Client: What chemical problem does this site on a gammaproteobacterial polyketide cyclase pose for a nanobody?

The target is: MLVFEHDFEVSALVVWRVIGTPNRVDWVPGVESCDLDGNVRTLDLPGAGTIQERIVTLDSEAYRLVYQCISSPMPLEHHEASMQLMVIAPNRCQLRWQAEIRPTAFEPFLQDSMQGALQQLLEVVAKEAASVTD

The starting binder is: QVQLVESGGGMVQPGGSLRLSCAASGFTISKYLMSWVRRAPGKGPEWVSYIVSDGGSKDYADSVKGRFTISRDNAKNTLYLQMNSLKPEDTALYYCARFIFSALSGLASIWGQGTQVTVSS

In silico complex, binder last:
């Protein structure tokens, strides 16, 4: 089980506008575009092909997103991840980002990708916050 | 600029052996999970084997377990597949692949042009 936690000095609504929009991928390194059809999103990774994921839960009142990879060219036995925002104050929230992947030999590689994406998410959220106050 | 070039294929009789090589350029394989995939005539891609970056974990498709061995030489930036006890069913175009992990999801791959393995009596 991979677990990432980060405290944002912005409202949960600002962060949710980024992570709670399943086909918004400007914060995800290596993904060029995402098409959402029903509860399945198709991620395009230039030079690497496409991946499909099912949106299992999208709850904007609870600030909870759960998703699963359902199409992979490799022997992925299981993948499920969740992003949960917890409101701390009107302008503070905490992200808890969890992922489970099998075979567990894949965990270090997923961990590295999630760490990189978290850094880019911080930048995108900062820009989103600035545009809202304008 | 990322390139994978497979070699070592050929024609062999059932029961024979071949060793495939995959030379990587434009990146260092030491950071990546590497894989072999094959495509038989008229069929889609079939995963064959993977090896993690330090060689500590490997796995194989059931159809090749006990006969094939994946290995890597990170100093030479090269991936290998030793294929023993070859069967006609192993006839395919064999590709070397680099795993790409997206933070949102599982896996995608980049692969080369492939090397042909033909097993016939």
């Amino acid at each position: 089980m991979l677990v990432f936690e980060h405290d944002f000095e912005v409202s949960a609504l600002v962060v949710w506008r980024v992570i709670g929009t399943p086909n918004r991928v400007d914060w995800v390194p290596g993904v060029e575009s995402c098409d959402l059809d029903g509860n399945v999103r198709t991620l395009d990774l230039p030079g690497a092909g496409t991946i499909q994921e099912r949106i299992v839960t999208l709850d904007s009142e609870a600030y909870r997103l759960v998703y699963q990879c359902i199409s992979s060219p490799m022997p992925l036995e299981h993948h499920e991840a969740s992003m949960q925002l917890m409101v701390i104050a009107p302008n503070r929230c905490q992200l808890r980002w969890q992922a489970e992947i099998r075979p567990t030999a894949f965990e270090p590689f997923l961990q590295d990708s999630m760490q990189g994406a978290l850094q880019q998410l911080l930048e995108v959220v900062a820009k989103e916050a600035a545009s809202v106050t304008d | 600029q990322v390139q994978l070039v497979e070699s070592g294929g050929g024609m062999v009789q059932p029961g024979g052996s071949l060793r495939l090589s995959c030379a990587a350029s434009g990146f260092t394989i030491s950071k990546y999970l590497m894989s072999w995939v094959r495509r038989a005539p008229g069929k889609g891609p079939e995963w064959v084997s993977y090896i993690v970056s330090d060689g500590g974990s490997k796995d194989y498709a059931d159809s090749v377990k006990g006969r094939f061995t994946i290995s890597r030489d990170n100093a030479k930036n090269t991936l290998y597949l030793q294929m023993n006890s070859l069967k006609p069913e192993d006839t395919a175009l064999y590709y070397c692949a680099r795993f790409i992990f997206s933070a949102l999801s599982g896996l995608a791959s980049i692969w080369g042009q492939g090397t042909q393995v033909t097993v016939s009596s």

Consultant: The site is lined with aromatic and aliphatic side chains, interrupted by polar groups such as target E53. A binder must cover the greasy surface without stranding those groups. Numbering runs sequentially along each chain, not by an antibody scheme. All structures and binding outcomes here are predictions, with no measurements behind them.

Client: Suppose A97P and G106R are introduced into the binder. What happens to binding?

Consultant: It probably weakens. In CDR3, A97 grazes target M74, and G106 lies against target I51, E53 and C69. The variant cannot be placed reliably. Arginine may be too bulky, or proline may distort the loop's base.

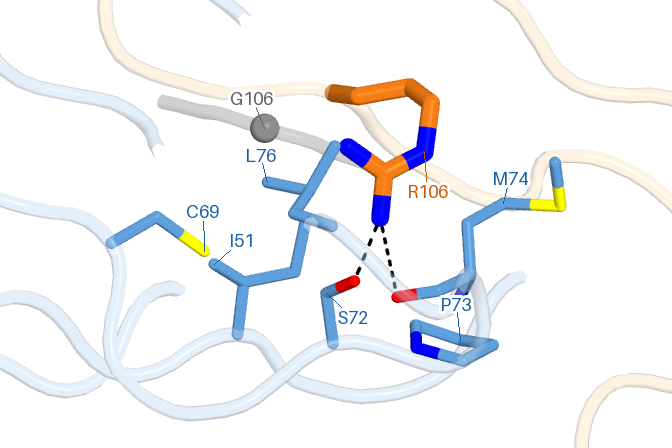
Binder G106R near target I51, C69 and M74, with the old residue gray, the new orange and the target blue. Dashes in these pictures mark polar contacts in a single prediction; the text follows the consensus of the predictions, so the two can differ.

Client: Tell me if F101Y with I110L compromises binding.

Consultant: Yes, predicted binding suffers. Binder F101 rests against target F106, F109 and L110, and binder I110 against target G47 and A48. No dependable pose emerges, though tyrosine's hydroxyl may suit such nonpolar surroundings poorly.

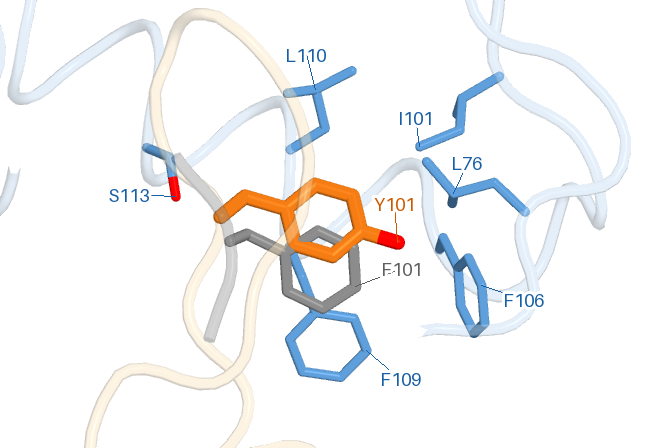
Binder F101Y among target F106, F109 and L110.

Client: True or false: S53A with F101Y boosts affinity.

Consultant: False; expected affinity goes down. Binder S53 originally contacts target F109, and the new arrangement is uncertain. Tyrosine is now common to two weaker designs, but neither isolates it.

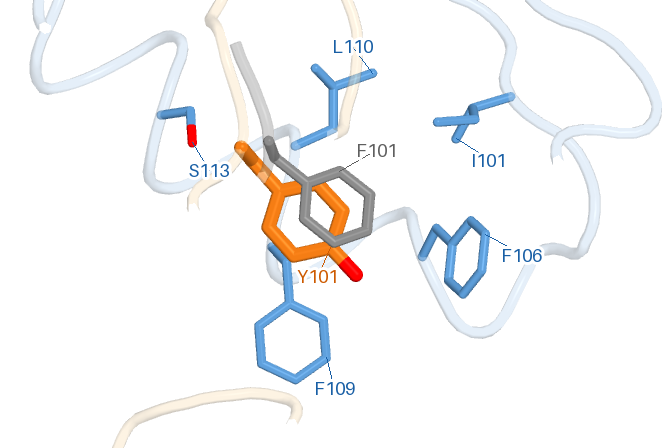
Binder F101Y beside target I101, F109 and S113.

Client: Determine whether binding rises after F99L, F101M and S102N.

Consultant: Yes, it is predicted to rise, and this becomes the working design. Binder L99 keeps target M74 but gives up F106. Flexible M101 retains phenylalanine's partners, including a backbone hydrogen bond to target S113, and adds target I101. N102 settles against target L45 and I51, where serine made only glancing contacts. Binder L107 gains a backbone bond with target M74, while binder W47, Y50 and S53 lose some contacts. The loop may fit better, but no single substitution can claim the credit.

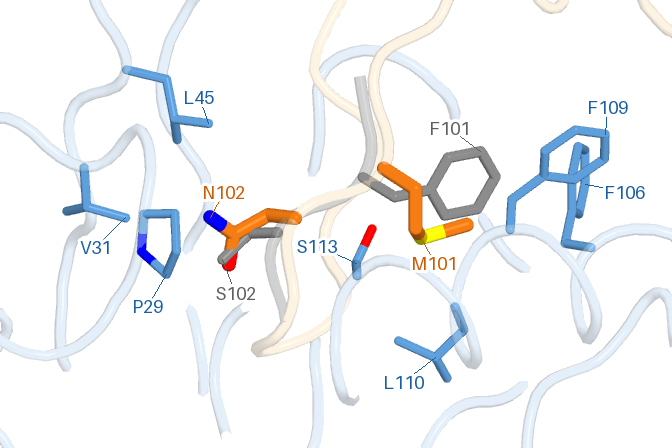
Binder F101M and S102N with target L45, F106, F109 and L110.

Client: Weaker or stronger: the binder with N102Y and G106N?

Consultant: Far weaker, by prediction. Binder N102 and G106 both border target I51, and both grow. Crowding is plausible, although there is no trustworthy pose to show it.

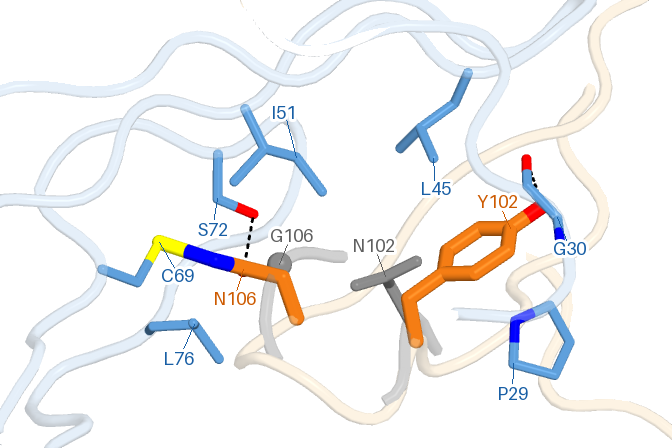
Binder N102Y and G106N near target L45, I51 and C69.

Client: Suppose L107M and S109A go in. What happens?

Consultant: Probably little change in binding, so the working design stays. Binder M107 still covers target M74 and F106, but loses target L76 and the backbone bond with M74. A109 loses serine's backbone bond with target A48. These losses leave the level result unexplained.

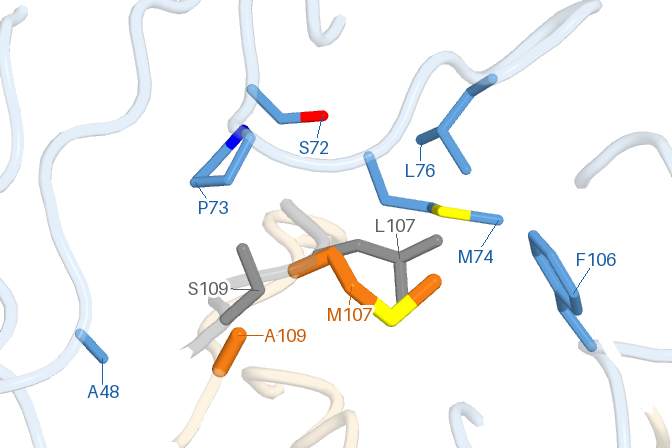
Binder L107M and S109A beside target A48, M74 and F106.

Client: Tell me if I100R with S105G compromises binding.

Consultant: It doesn't; modelled binding strengthens, and both are kept. Binder position 100 trades a faint contact with target A48 for faint ones with G30 and L45. G105 gives up serine's hydrogen bond to target H79, while binder L107 gains a backbone bond to target S72. Glycine's conformational freedom may let the loop reseat.

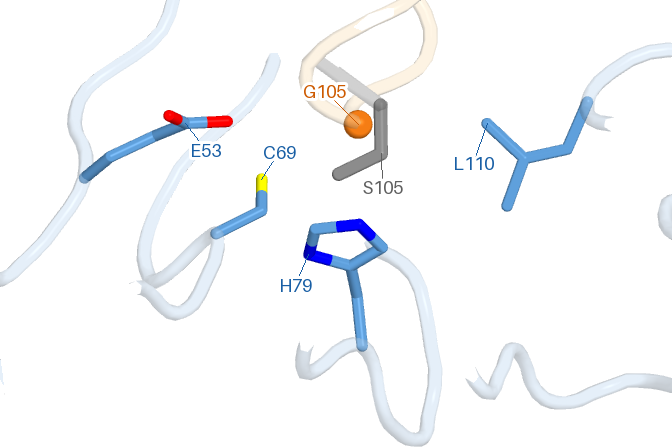
Binder S105G near target E53, C69 and H79.

Client: True or false: L107M and S109A boost affinity on this background.

Consultant: True, computed affinity goes up, and both join the working design. This time binder M107 preserves the backbone bonds to target S72 and M74. A109 keeps its bond with target A48 and adds contact with P73. The same pair was neutral before, so its value seems to depend on how neighbouring residues hold the loop.

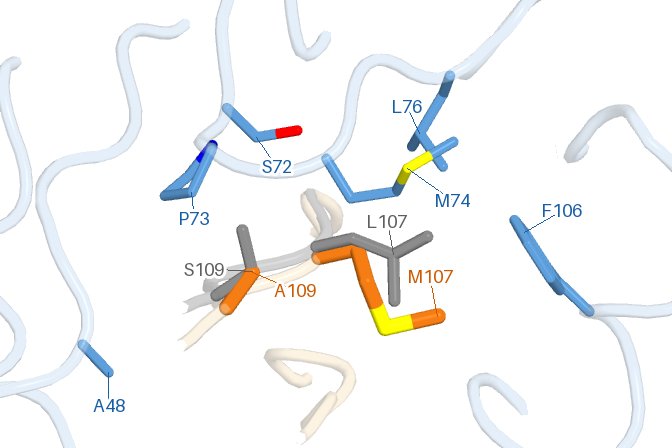
Binder L107M and S109A with target A48, S72, P73 and M74.

Client: Determine whether binding rises after L33P and A108L.

Consultant: No, it is predicted to fall sharply. Binder L108 reaches beyond target A48 to L45, I51 and P73, but binder A109 loses its backbone bond and its P73 contact, and N102 leaves target L45. Leucine may wedge its neighbours away. In CDR1, P33 keeps target F109 and adds F106, yet proline could strain the backbone.

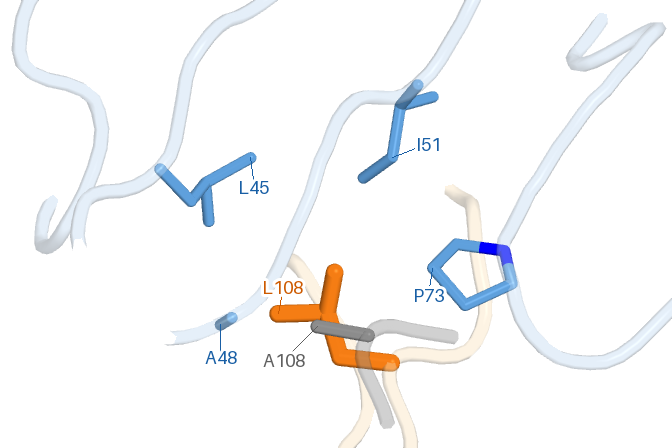
Binder A108L among target L45, A48, I51 and P73.

Client: Weaker or stronger: the binder with L33P and L104I?

Consultant: Weaker, in the model. Binder P33 still meets target F109, and I104 keeps leucine's pocket of target W27, V28, L43 and Y67. Contacts shift elsewhere: binder M101 swaps target F106 for S113, and N102 and A109 lose target L45 and P73 respectively. Either proline's rigidity or isoleucine's branching near the backbone could be responsible.

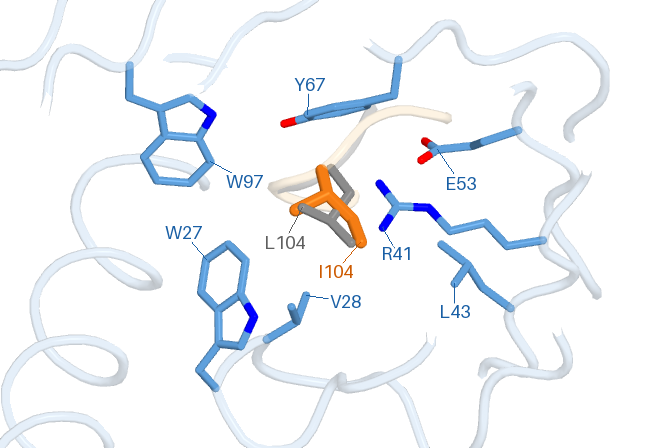
Binder L104I among target W27, V28, L43 and Y67.

Client: Suppose the binder takes Y50H and G106E. How does it fare?

Consultant: Binding probably weakens greatly. Binder E106 pushes against target L43, I51 and E53, bringing two negative charges together, a likely penalty. Binder N102 loses target L45 and I51, and L104 loses target L43. In CDR2, H50 lacks tyrosine's hydrogen bond to the target A105 backbone and its contact with F109.

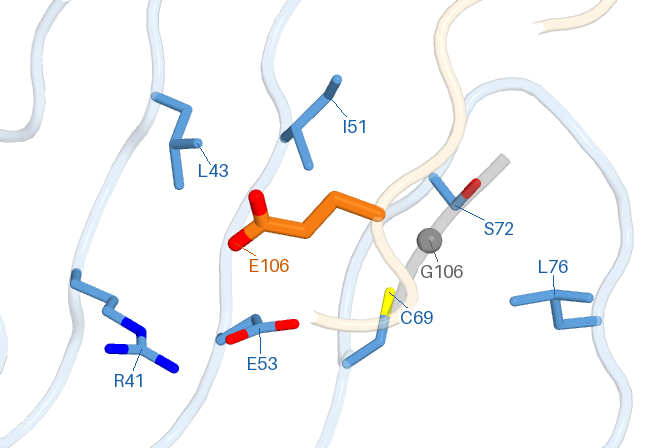
Binder G106E beside target L43, I51 and E53.

Client: Tell me if K58T with A108G compromises binding.

Consultant: It doesn't; predicted binding improves, and both carry forward. Binder position 58 has no lasting target contact either way. G108 loosens its contact with target A48, and M101 loses target F106, but binder R100 and W111 gain hydrogen bonds to the backbones of target P46 and P73 respectively. Removing a methyl group may let these neighbours settle closer.

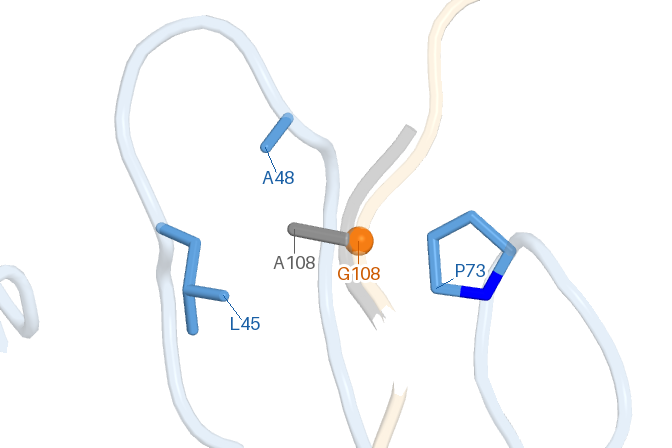
Binder A108G near target L45, A48 and P73.

Client: True or false: M101Q with G106E boosts affinity.

Consultant: False; expected affinity drops steeply, with no reliable pose. Glutamine puts a polar amide where methionine meets target I101, F109 and L110, and glutamate may again be repelled by target E53.

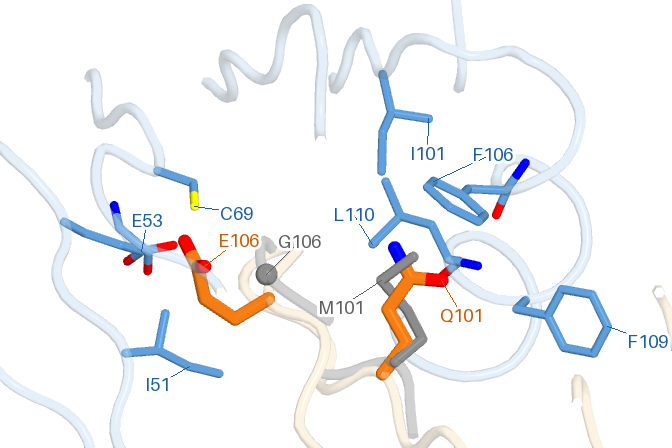
Binder M101Q and G106E with target E53, I101, F109 and L110.

Client: Determine whether binding rises after M101F and M107L.

Consultant: No, computed binding falls on restoring these starting residues. Binder F101 gains target F106 but loses I101, L110 and the backbone bond to S113. L107 regains target L76 but loses the bond to S72. Methionine's unbranched chain may better accommodate those bonds at one or both positions.

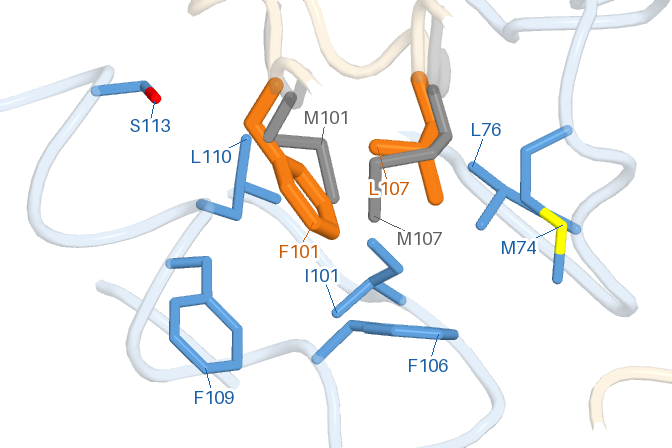
Binder M107L and M101F near target M74, L76, F106 and F109.

Client: Weaker or stronger: the binder with L33M, R100H and G108N?

Consultant: Much weaker, as modelled. Binder R100 hydrogen-bonds to the backbones of target G30 and P46, whereas the shorter histidine holds no steady contact. N108 presses on target L45 and A48, and binder A109 again loses its backbone bond, suggesting crowding. M33 keeps target F109, making it the least obvious suspect.

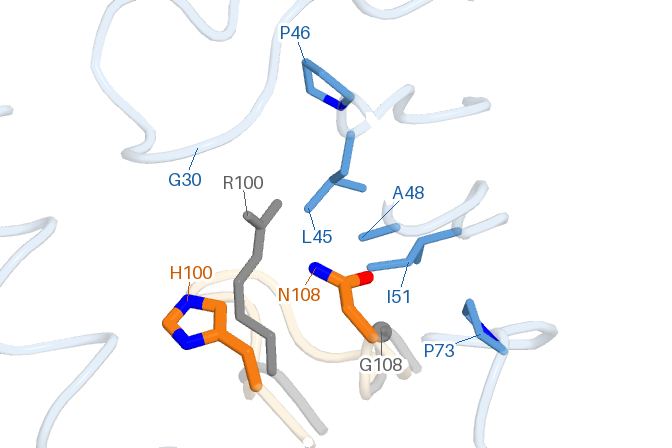
Binder G108N and R100H beside target G30, L45, P46 and A48.

Client: Which design is best overall?

Consultant: The working design carrying K58T, F99L, I100R, F101M, S102N, S105G, L107M, A108G and S109A. It is predicted to bind far better than the start, with a confidently modelled interface.

Its sequence is: QVQLVESGGGMVQPGGSLRLSCAASGFTISKYLMSWVRRAPGKGPEWVSYIVSDGGSTDYADSVKGRFTISRDNAKNTLYLQMNSLKPEDTALYYCARLRMNALGGMGAIWGQGTQVTVSS

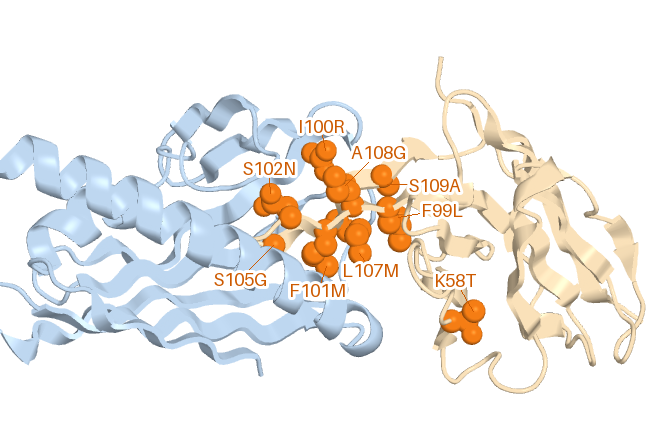
The final complex, with the target pale blue, the binder pale orange and side chains that differ from the start as orange spheres.

Client: What does this target want from a binder?

Consultant: The predictions favor a CDR3 combining hydrophobic anchors with backbone hydrogen bonds. Binder L104 sits among target W27, V28, L43 and Y67. Methionine suits binder 101, against target I101, F109 and L110, and binder 107, against target M74 and F106. Binder L33, W47, Y50 and V52 cover the helix bearing target F106 and F109. A long donor, binder R100, reaches the target backbone, as do Y50, A109 and W111, while compact N102 rests on target I51.

They also favor glycine at binder 105, 106 and 108. With the caution that substitutions always came in groups, they disfavor bulk at 106 or 108, negative charge near target E53, polar side chains at binder 101 and proline at binder 33.